User: My target is the bacterial phosphohistidine phosphatase SixA: MNLYLMQHGACLPQEVNSNQPLSPVGQSQMIATAQAMRVMGLWFDALLTSPRSAAVQTSRIVAEGLGYAASSVTAFAGLEPGVSIKICLEELRVCERYQSVFLCGELPLIADLASHLLTSGPRLSLALEGGALLAIGVNSLNSRSGSLRWLLQGPQLQMIASS
My starting nanobody is: QVQLQESGGGTVQPGGSLKLSCSAAPESFSRFQLMGWFRQAPGQEREFVAGIRLRDGSTYYADSVKGRFTISRDNAMNAVYLQMNSVKAEDTAVYYCAASPINLNGREPEDYAYWGQGTQVTVSS

This is the structural model for those sequences.
């Protein structure tokens, strides 16, 4: 199966809005990112999001840009801040039969999940910025020997969106 | 650790009624997107009976029970129920409660992450 892990787009500071929704810049970036994903021909059997505001907004922009109904985006509590990788993966097993799954969440969980899937050794240092997108191939969610197919960040996604 | 607690199984006469219950701790229940009931008779595969989507309360049923069984929820009790009416001999099985934190199709056992221990329902003639 292929897992597509996304860090949500840039959000407002907590002191401006305690829910930290996408900033205007974050919204514009995620619209361009969704266009890049469309140009790349990405498709998903499931679109899962952390229930936090910025992640939900990011996931809806992605879904809309790829031609999915907004109702296709499903909140997944296993991506909430503070949830362990163990719980996240246990619950994600219900999607293991799918070919392609999109997951949008927050740091550090998205980076820790990626590192856990890729290696049983020391944690990988993944420099992820808002809107970063990783593609990881796995045979099993338990294997910890997944393949990083690619990692794309804002500048690369912007170039793809303009092509 | 997620645990589903089933109750309400037992013996019922053909044409009778029985109500099954399934509950979980509030913190577990609040994470569920789907809950459902499956059943398994001896020598058979586990089959779908009824499901409920906890976000909007919509329900769905196997054709074999449609019009006879009703699934419902009680958010205050962190529980779902299966009201079994007009029961038949072929309804005899172990009934399993299941839950998923992800809103999938919900008709396949693989759609569910958590399972109860099962409760026996026997329709005796």
């Amino acid at each position: 199966m292929n897992l597509y892990l996304m860090q949500h787009g840039a959000c407002l500071p907590q002191e401006v809005n305690s829910n930290q929704p996408l900033s205007p810049v974050g919204q514009s970036q995620m619209i361009a990112t969704a266009q890049a994903m469309r140009v790349m021909g990405l498709w998903f059997d499931a679109l899962l999001t952390s229930p936090r505001s910025a992640a939900v907004q990011t996931s809806r922009i992605v879904a809309e840009g790829l031609g999915y109904a907004a109702s296709s985006v499903t909140a997944f509590a296993g991506l909430e801040p503070g949830v362990s990788i163990k719980i996240c993966l246990e619950e994600l097993r219900v999607c293991e039969r799918y070919q392609s799954v999109f997951l949008c969440g927050e740091l550090p969980l998205i980076a820790d999940l990626a590192s856990h899937l890729l290696t049983s050794g020391p944690r990988l240092s993944l420099a992820l910025e808002g809107g970063a997108l990783l593609a990881i191939g796995v045979n099993s969610l338990n294997s910890r020997s997944g393949s990083l197919r690619w990692l794309l960040q804002g500048p690369q996604l912007q170039m793809i969106a303009s092509s | 650790q997620v645990q589903l607690q089933e109750s309400g199984g037992g013996t019922v006469q053909p044409g009778g009624s029985l109500k099954l219950s399934c509950s979980a701790a509030p913190e577990s229940f609040s994470r569920f997107q789907l809950m459902g009931w499956f059943r398994q008779a001896p020598g058979q595969e586990r089959e779908f009976v009824a499901g409920i989507r906890l976000r909007d309360g919509s329900t769905y049923y196997a054709d074999s029970v449609k019009g006879r069984f009703t699934i419902s929820r009680d958010n205050a009790m962190n529980a779902v129920y299966l009201q079994m009416n007009s029961v038949k001999a072929e309804d005899t099985a172990v009934y399993y409660c299941a839950a998923s934190p992800i809103n999938l199709n919900g008709r396949e056992p693989e759609d569910y992450a958590y399972w109860g221990q099962g409760t026996q329902v026997t329709v005796s003639s």
How does it sit?

Expert: All structures and outcomes here come from computational prediction, not measurement. Numbering runs sequentially along each chain.

The binder leans mainly on CDR3. Its Ile102 rests against the target's Leu48, Phe76, Leu92 and Val94, with Pro101 and Leu104 packing alongside. Binder Asp111 pairs with target Arg97, while Tyr114 and CDR1's Arg31 engage the helical target residue Glu91. Each trial is compared with the parent, the best design so far.

User: Is leucine 104 to tyrosine expected to increase affinity?

Expert: No, a large decrease is expected. Leu104 lies against the target's Val94 and Tyr98, but with tyrosine the binder finds no reliable placement. The larger, more polar side chain may not fit.

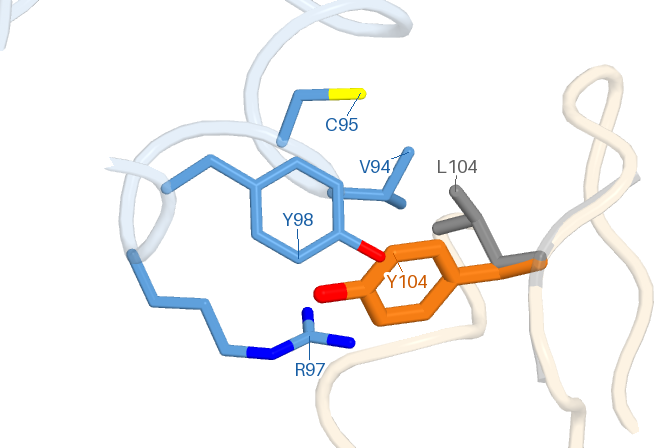
Leucine 104 to tyrosine, overlaid on the parent's pose, with the old side chain gray, the new orange, and target Val94, Cys95, Arg97 and Tyr98 blue. Throughout, dashed lines are the polar contacts of just the one model drawn; the discussion ignores those that don't recur across predictions.

User: Does tyrosine 112 to phenylalanine, in CDR3, give the target a stronger partner?

Expert: No, a roughly equivalent one is predicted. Either ring only grazes target Val94, so the hydroxyl seems dispensable in this parent, which stays.

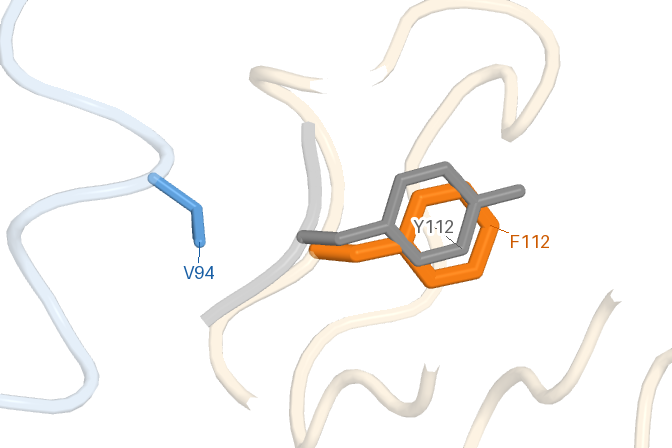
Tyrosine 112 to phenylalanine, with target Val94.

User: How does arginine 55 to tyrosine with aspartate 111 to serine rank?

Expert: Below the parent in predicted binding. In CDR2, position 55 loses a faint contact with target Ala75. Ser111 cannot keep the salt bridge to Arg97, although binder Glu108 picks one up. Losing Asp111 is a plausible cause, but the mutations are not separated.

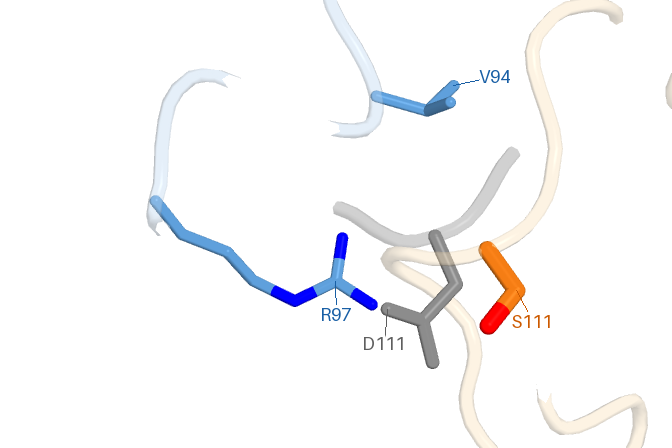
Aspartate 111 to serine, with target Val94 and Arg97.

User: Assess isoleucine 102 to methionine with leucine 104 to serine.

Expert: It is likely to lose much affinity, and has no dependable pose. Both residues cover the target's hydrophobic patch around Val94. Methionine changes the shape and serine removes nonpolar surface, so either could be responsible.

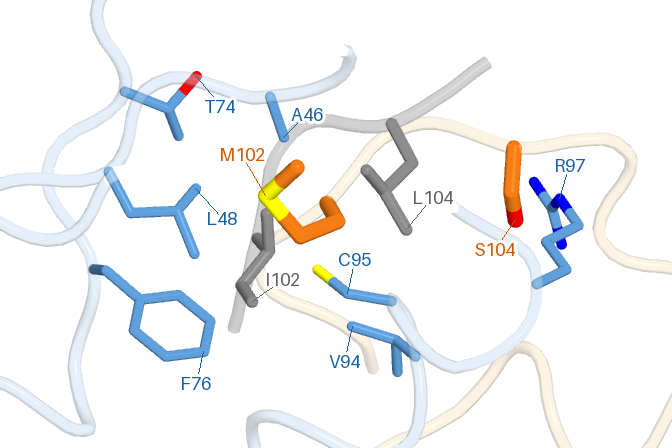
Isoleucine 102 to methionine and leucine 104 to serine, with target residues including Leu48, Phe76 and Val94.

User: Does tyrosine 114 to serine make the binder less effective?

Expert: No, it is predicted to bind better, and becomes the parent. Serine gives up tyrosine's hydrogen bond and packing with target Glu91. Binder Leu104 gains contact with Cys95, while Pro101 leaves Phe76. These changes do not clearly explain the gain.

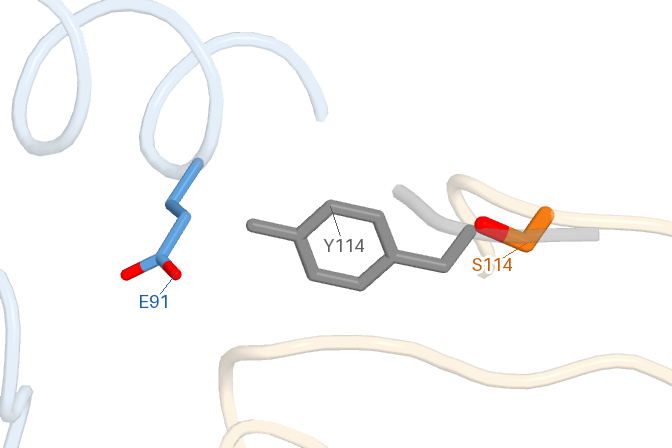
Tyrosine 114 to serine, with target Glu91.

User: Is leucine 104 to phenylalanine predicted to strengthen or weaken binding?

Expert: To weaken it. The ring keeps target Val94 but loses Cys95, and binder Ile102 loses Leu92. A new salt bridge from binder Arg55 to Glu80 does not compensate. The ring probably fits less well than leucine.

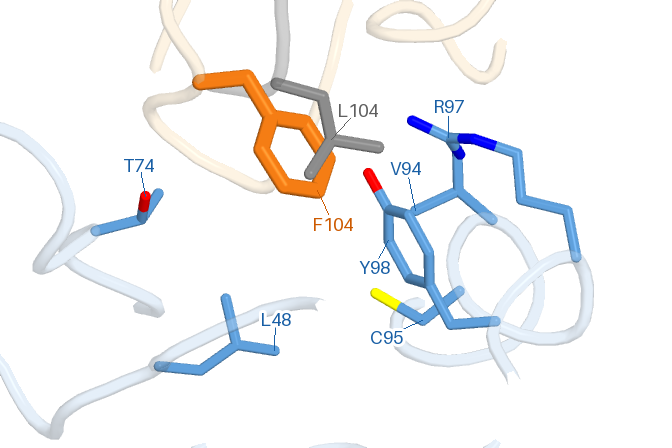
Leucine 104 to phenylalanine, with target residues including Val94, Cys95 and Tyr98.

User: Should leucine 54 to serine with serine 100 to glycine increase affinity?

Expert: No, a large decrease is expected, with no convincing pose. Leu54 in CDR2 has no lasting target contact, and Ser100 in CDR3 only skims Val94. Contacts explain little, though either mutation might loosen the loops.

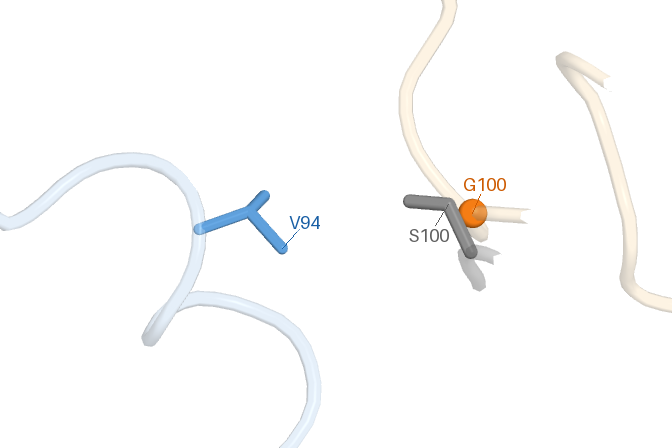
Serine 100 to glycine, with target Val94.

User: Does glutamine 33 to glutamate, in CDR1, make a stronger partner?

Expert: No, a far weaker one is predicted, and its placement is uncertain. Gln33 holds no steady contact with the target, so no lost interaction accounts for the cost of adding this charge.

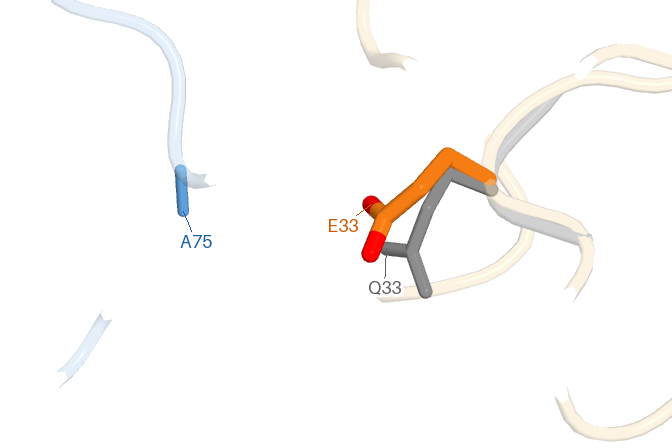
Glutamine 33 to glutamate, overlaid on the parent's pose, with target Ala75.

User: Where does tyrosine 112 to phenylalanine rank against the present parent?

Expert: Far below it in predicted binding, without a reliable pose. Tyr112 still only brushes target Val94. The same mutation is neutral alongside Tyr114, so the hydroxyl may matter more with serine there, though the contacts do not show why.

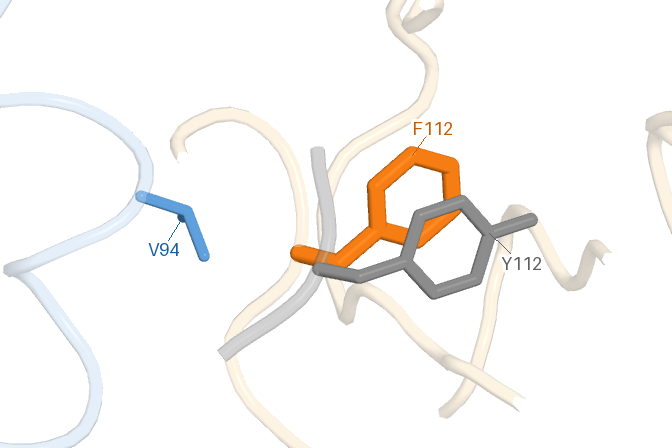
Tyrosine 112 to phenylalanine, with target Val94.

User: Assess glutamine 33 to glutamate together with proline 101 to alanine.

Expert: It is likely to gain affinity, and both mutations carry forward. Pro101 packs against target Glu91, whereas alanine reaches Phe76 too. Glu33 lightly touches Ala75, binder Arg31 gains Ala77, and Leu104 loses Cys95.

Since Glu33 alone fares badly, alanine appears to change its effect, perhaps by freeing the CDR3 backbone. Alanine alone is untested.

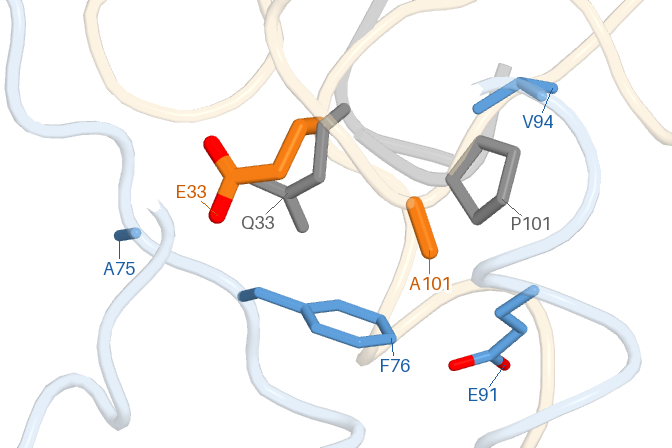
Proline 101 to alanine and glutamine 33 to glutamate, with target Ala75, Phe76, Glu91 and Val94.

User: Does serine 114 to tyrosine make the binder less effective?

Expert: No, it is predicted to be more effective, and becomes the parent. Serine makes no lasting contact, while the restored tyrosine packs against target Glu91 and hydrogen-bonds to both Glu90 and Glu91. The starting design lacks that Glu90 bond, which may be why tyrosine now pays off.

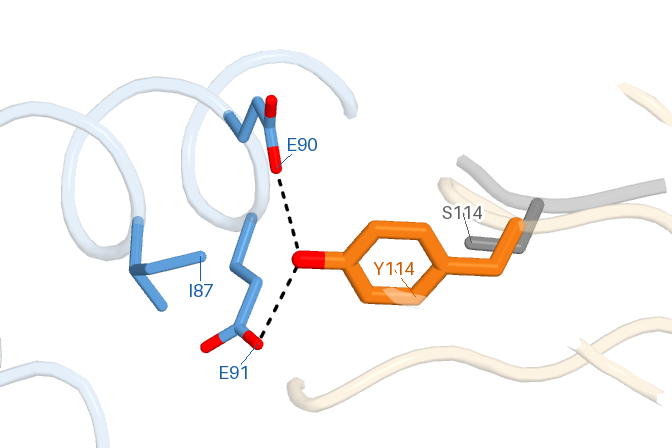
Serine 114 to tyrosine, with target Ile87, Glu90 and Glu91.

User: Is tyrosine 114 to arginine predicted to strengthen or weaken binding?

Expert: To weaken it greatly. Arginine replaces the hydrogen bonds with salt bridges to target Glu90 and Glu91, and binder residues 101 and 103 gain backbone hydrogen bonds. However, Arg31 loses Glu91 and Ile102 loses Val94. The two arginines may compete for one glutamate, so complementary charge can cost more than it adds.

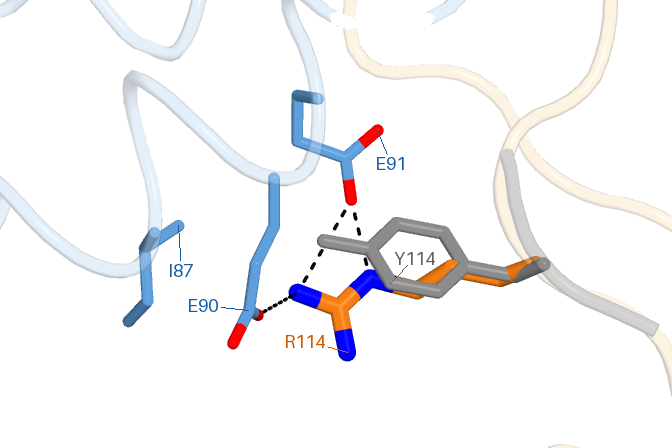
Tyrosine 114 to arginine, with target Ile87, Glu90 and Glu91.

User: Is arginine 31 to valine expected to increase affinity?

Expert: No, a large decrease is expected. Arg31 packs against target Ala77 and Glu91 and forms a salt bridge with the latter. Short, uncharged valine hardly reaches either, and binder Ile102 loses its contact with Cys95. Both length and charge probably matter.

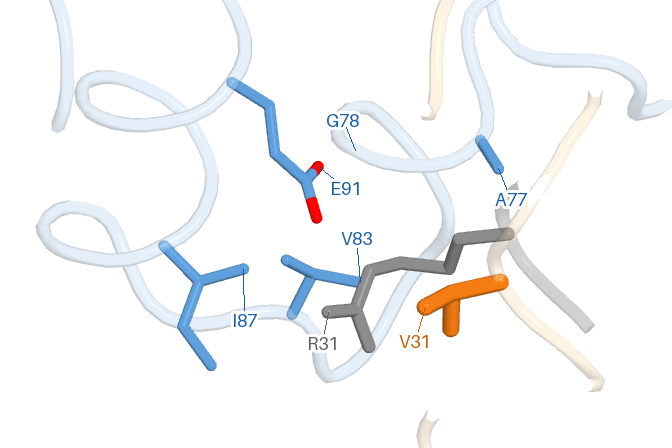
Arginine 31 to valine, with target residues including Ala77 and Glu91.

User: Does asparagine 103 to serine with alanine 113 to glutamate, both in CDR3, make a stronger partner?

Expert: No, a much weaker one is predicted, with no trustworthy pose. In the parent, Asn103 grazes target Thr74, and Ala113's backbone hydrogen-bonds to Arg93. This trial alone cannot apportion the loss.

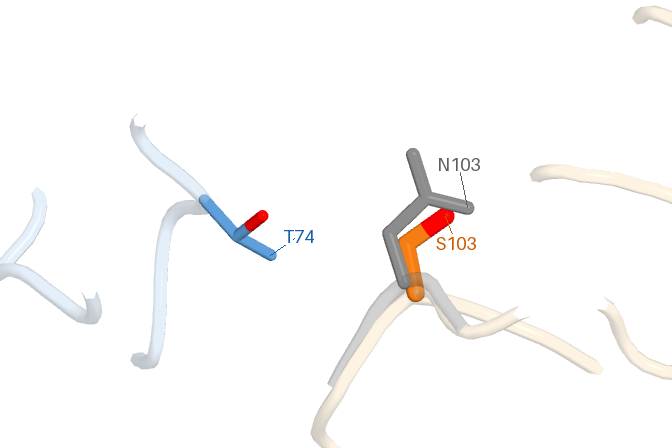
Asparagine 103 to serine, overlaid on the parent's pose, with target Thr74.

User: How does leucine 104 to arginine rank?

Expert: Far below the parent in predicted binding, and it does not settle into a reliable pose. Leucine packs against target Val94. Arginine brings a long, charged chain to that nonpolar spot, near the target's own Arg97, which is probably unfavorable.

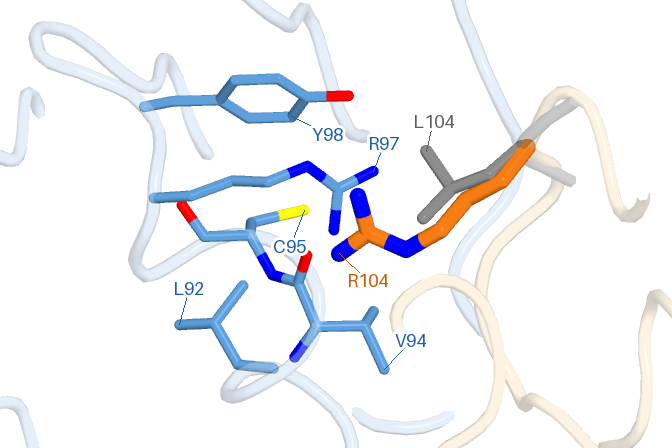
Leucine 104 to arginine, overlaid on the parent's pose, with target residues including Val94 and Arg97.

User: Assess asparagine 103 to serine alone.

Expert: Affinity probably holds, and the parent stays. Both side chains only skim target Thr74. That points to Glu113, alone or in combination, as the trouble in the paired trial, possibly because it adds negative charge near the target's glutamates.

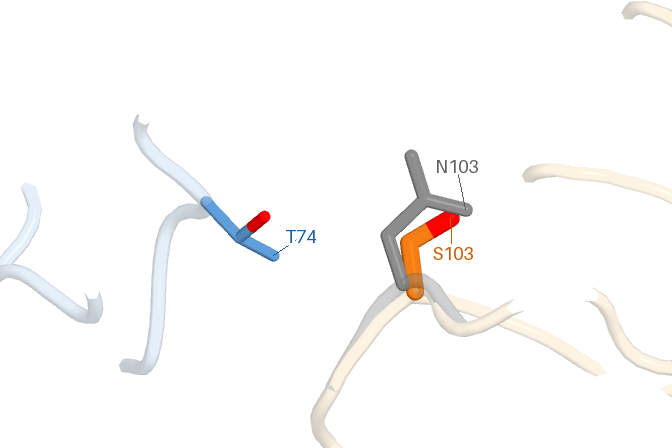
Asparagine 103 to serine, with target Thr74.

User: Does glutamate 33 to leucine make the binder less effective?

Expert: Yes, less effective by prediction. Leucine keeps the packing Glu33 now has with target Ala75 and adds Ala77. Other contacts appear too, including binder Arg55's salt bridge to Glu80. But Arg31 loses Ala77, and Ile102 loses Val94 and Cys95, suggesting that gains at the edge disturb the hydrophobic center.

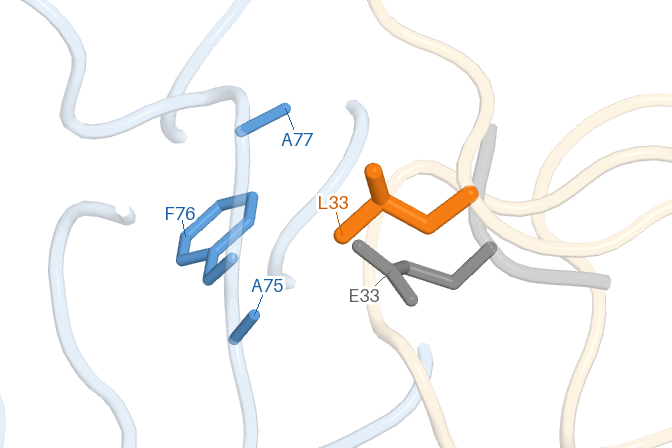
Glutamate 33 to leucine, with target Ala75, Phe76 and Ala77.

User: Is tyrosine 114 to aspartate predicted to strengthen or weaken binding?

Expert: To weaken it sharply. Aspartate keeps none of tyrosine's contacts with target Glu90 and Glu91, which probably repel it. The binder shifts, with Arg31 losing Ala77, Ile102 losing Cys95 and Leu104 losing Val94.

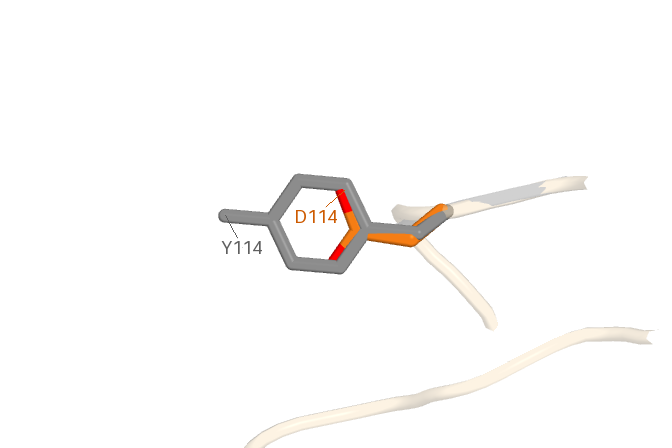
Tyrosine 114 to aspartate, with the old binder laid onto the new pose.

User: Which design is best overall, and what does this target want?

Expert: The best carries glutamine 33 to glutamate and proline 101 to alanine, with Tyr114 restored. It is predicted to bind far better than the start, with a confidently modelled interface.

Its sequence is: QVQLQESGGGTVQPGGSLKLSCSAAPESFSRFELMGWFRQAPGQEREFVAGIRLRDGSTYYADSVKGRFTISRDNAMNAVYLQMNSVKAEDTAVYYCAASAINLNGREPEDYAYWGQGTQVTVSS

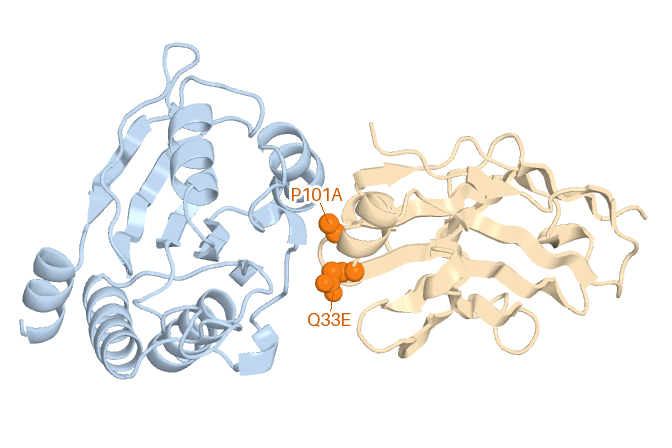
The final complex, with the target pale blue, the binder pale orange and side chains that differ from the start as orange spheres.

The predictions favor aliphatic side chains on the target's hydrophobic patch: binder Ile102 against Leu48, Phe76, Leu92, Val94 and Cys95, and Leu104 against Val94. At the target's acidic helix, they favor Arg31 pairing with Glu91 and, in this design, a neutral Tyr114 hydrogen-bonding to Glu90 and Glu91. Binder Asp111 supplies an acid for Arg97, while the backbones of Glu110 and Ala113 hold Arg97 and Arg93. Glu33 and Ala101 are supported as a pair, and position 103 tolerates serine.

The predictions disfavor aromatic rings or arginine at 104, either charge at 114, valine at 31, leucine at 33 and probably glutamate at 113. They also caution against trading the contacts of Arg31 and Ile102 for new ones, or assuming that a mutation behaves alike in different parents.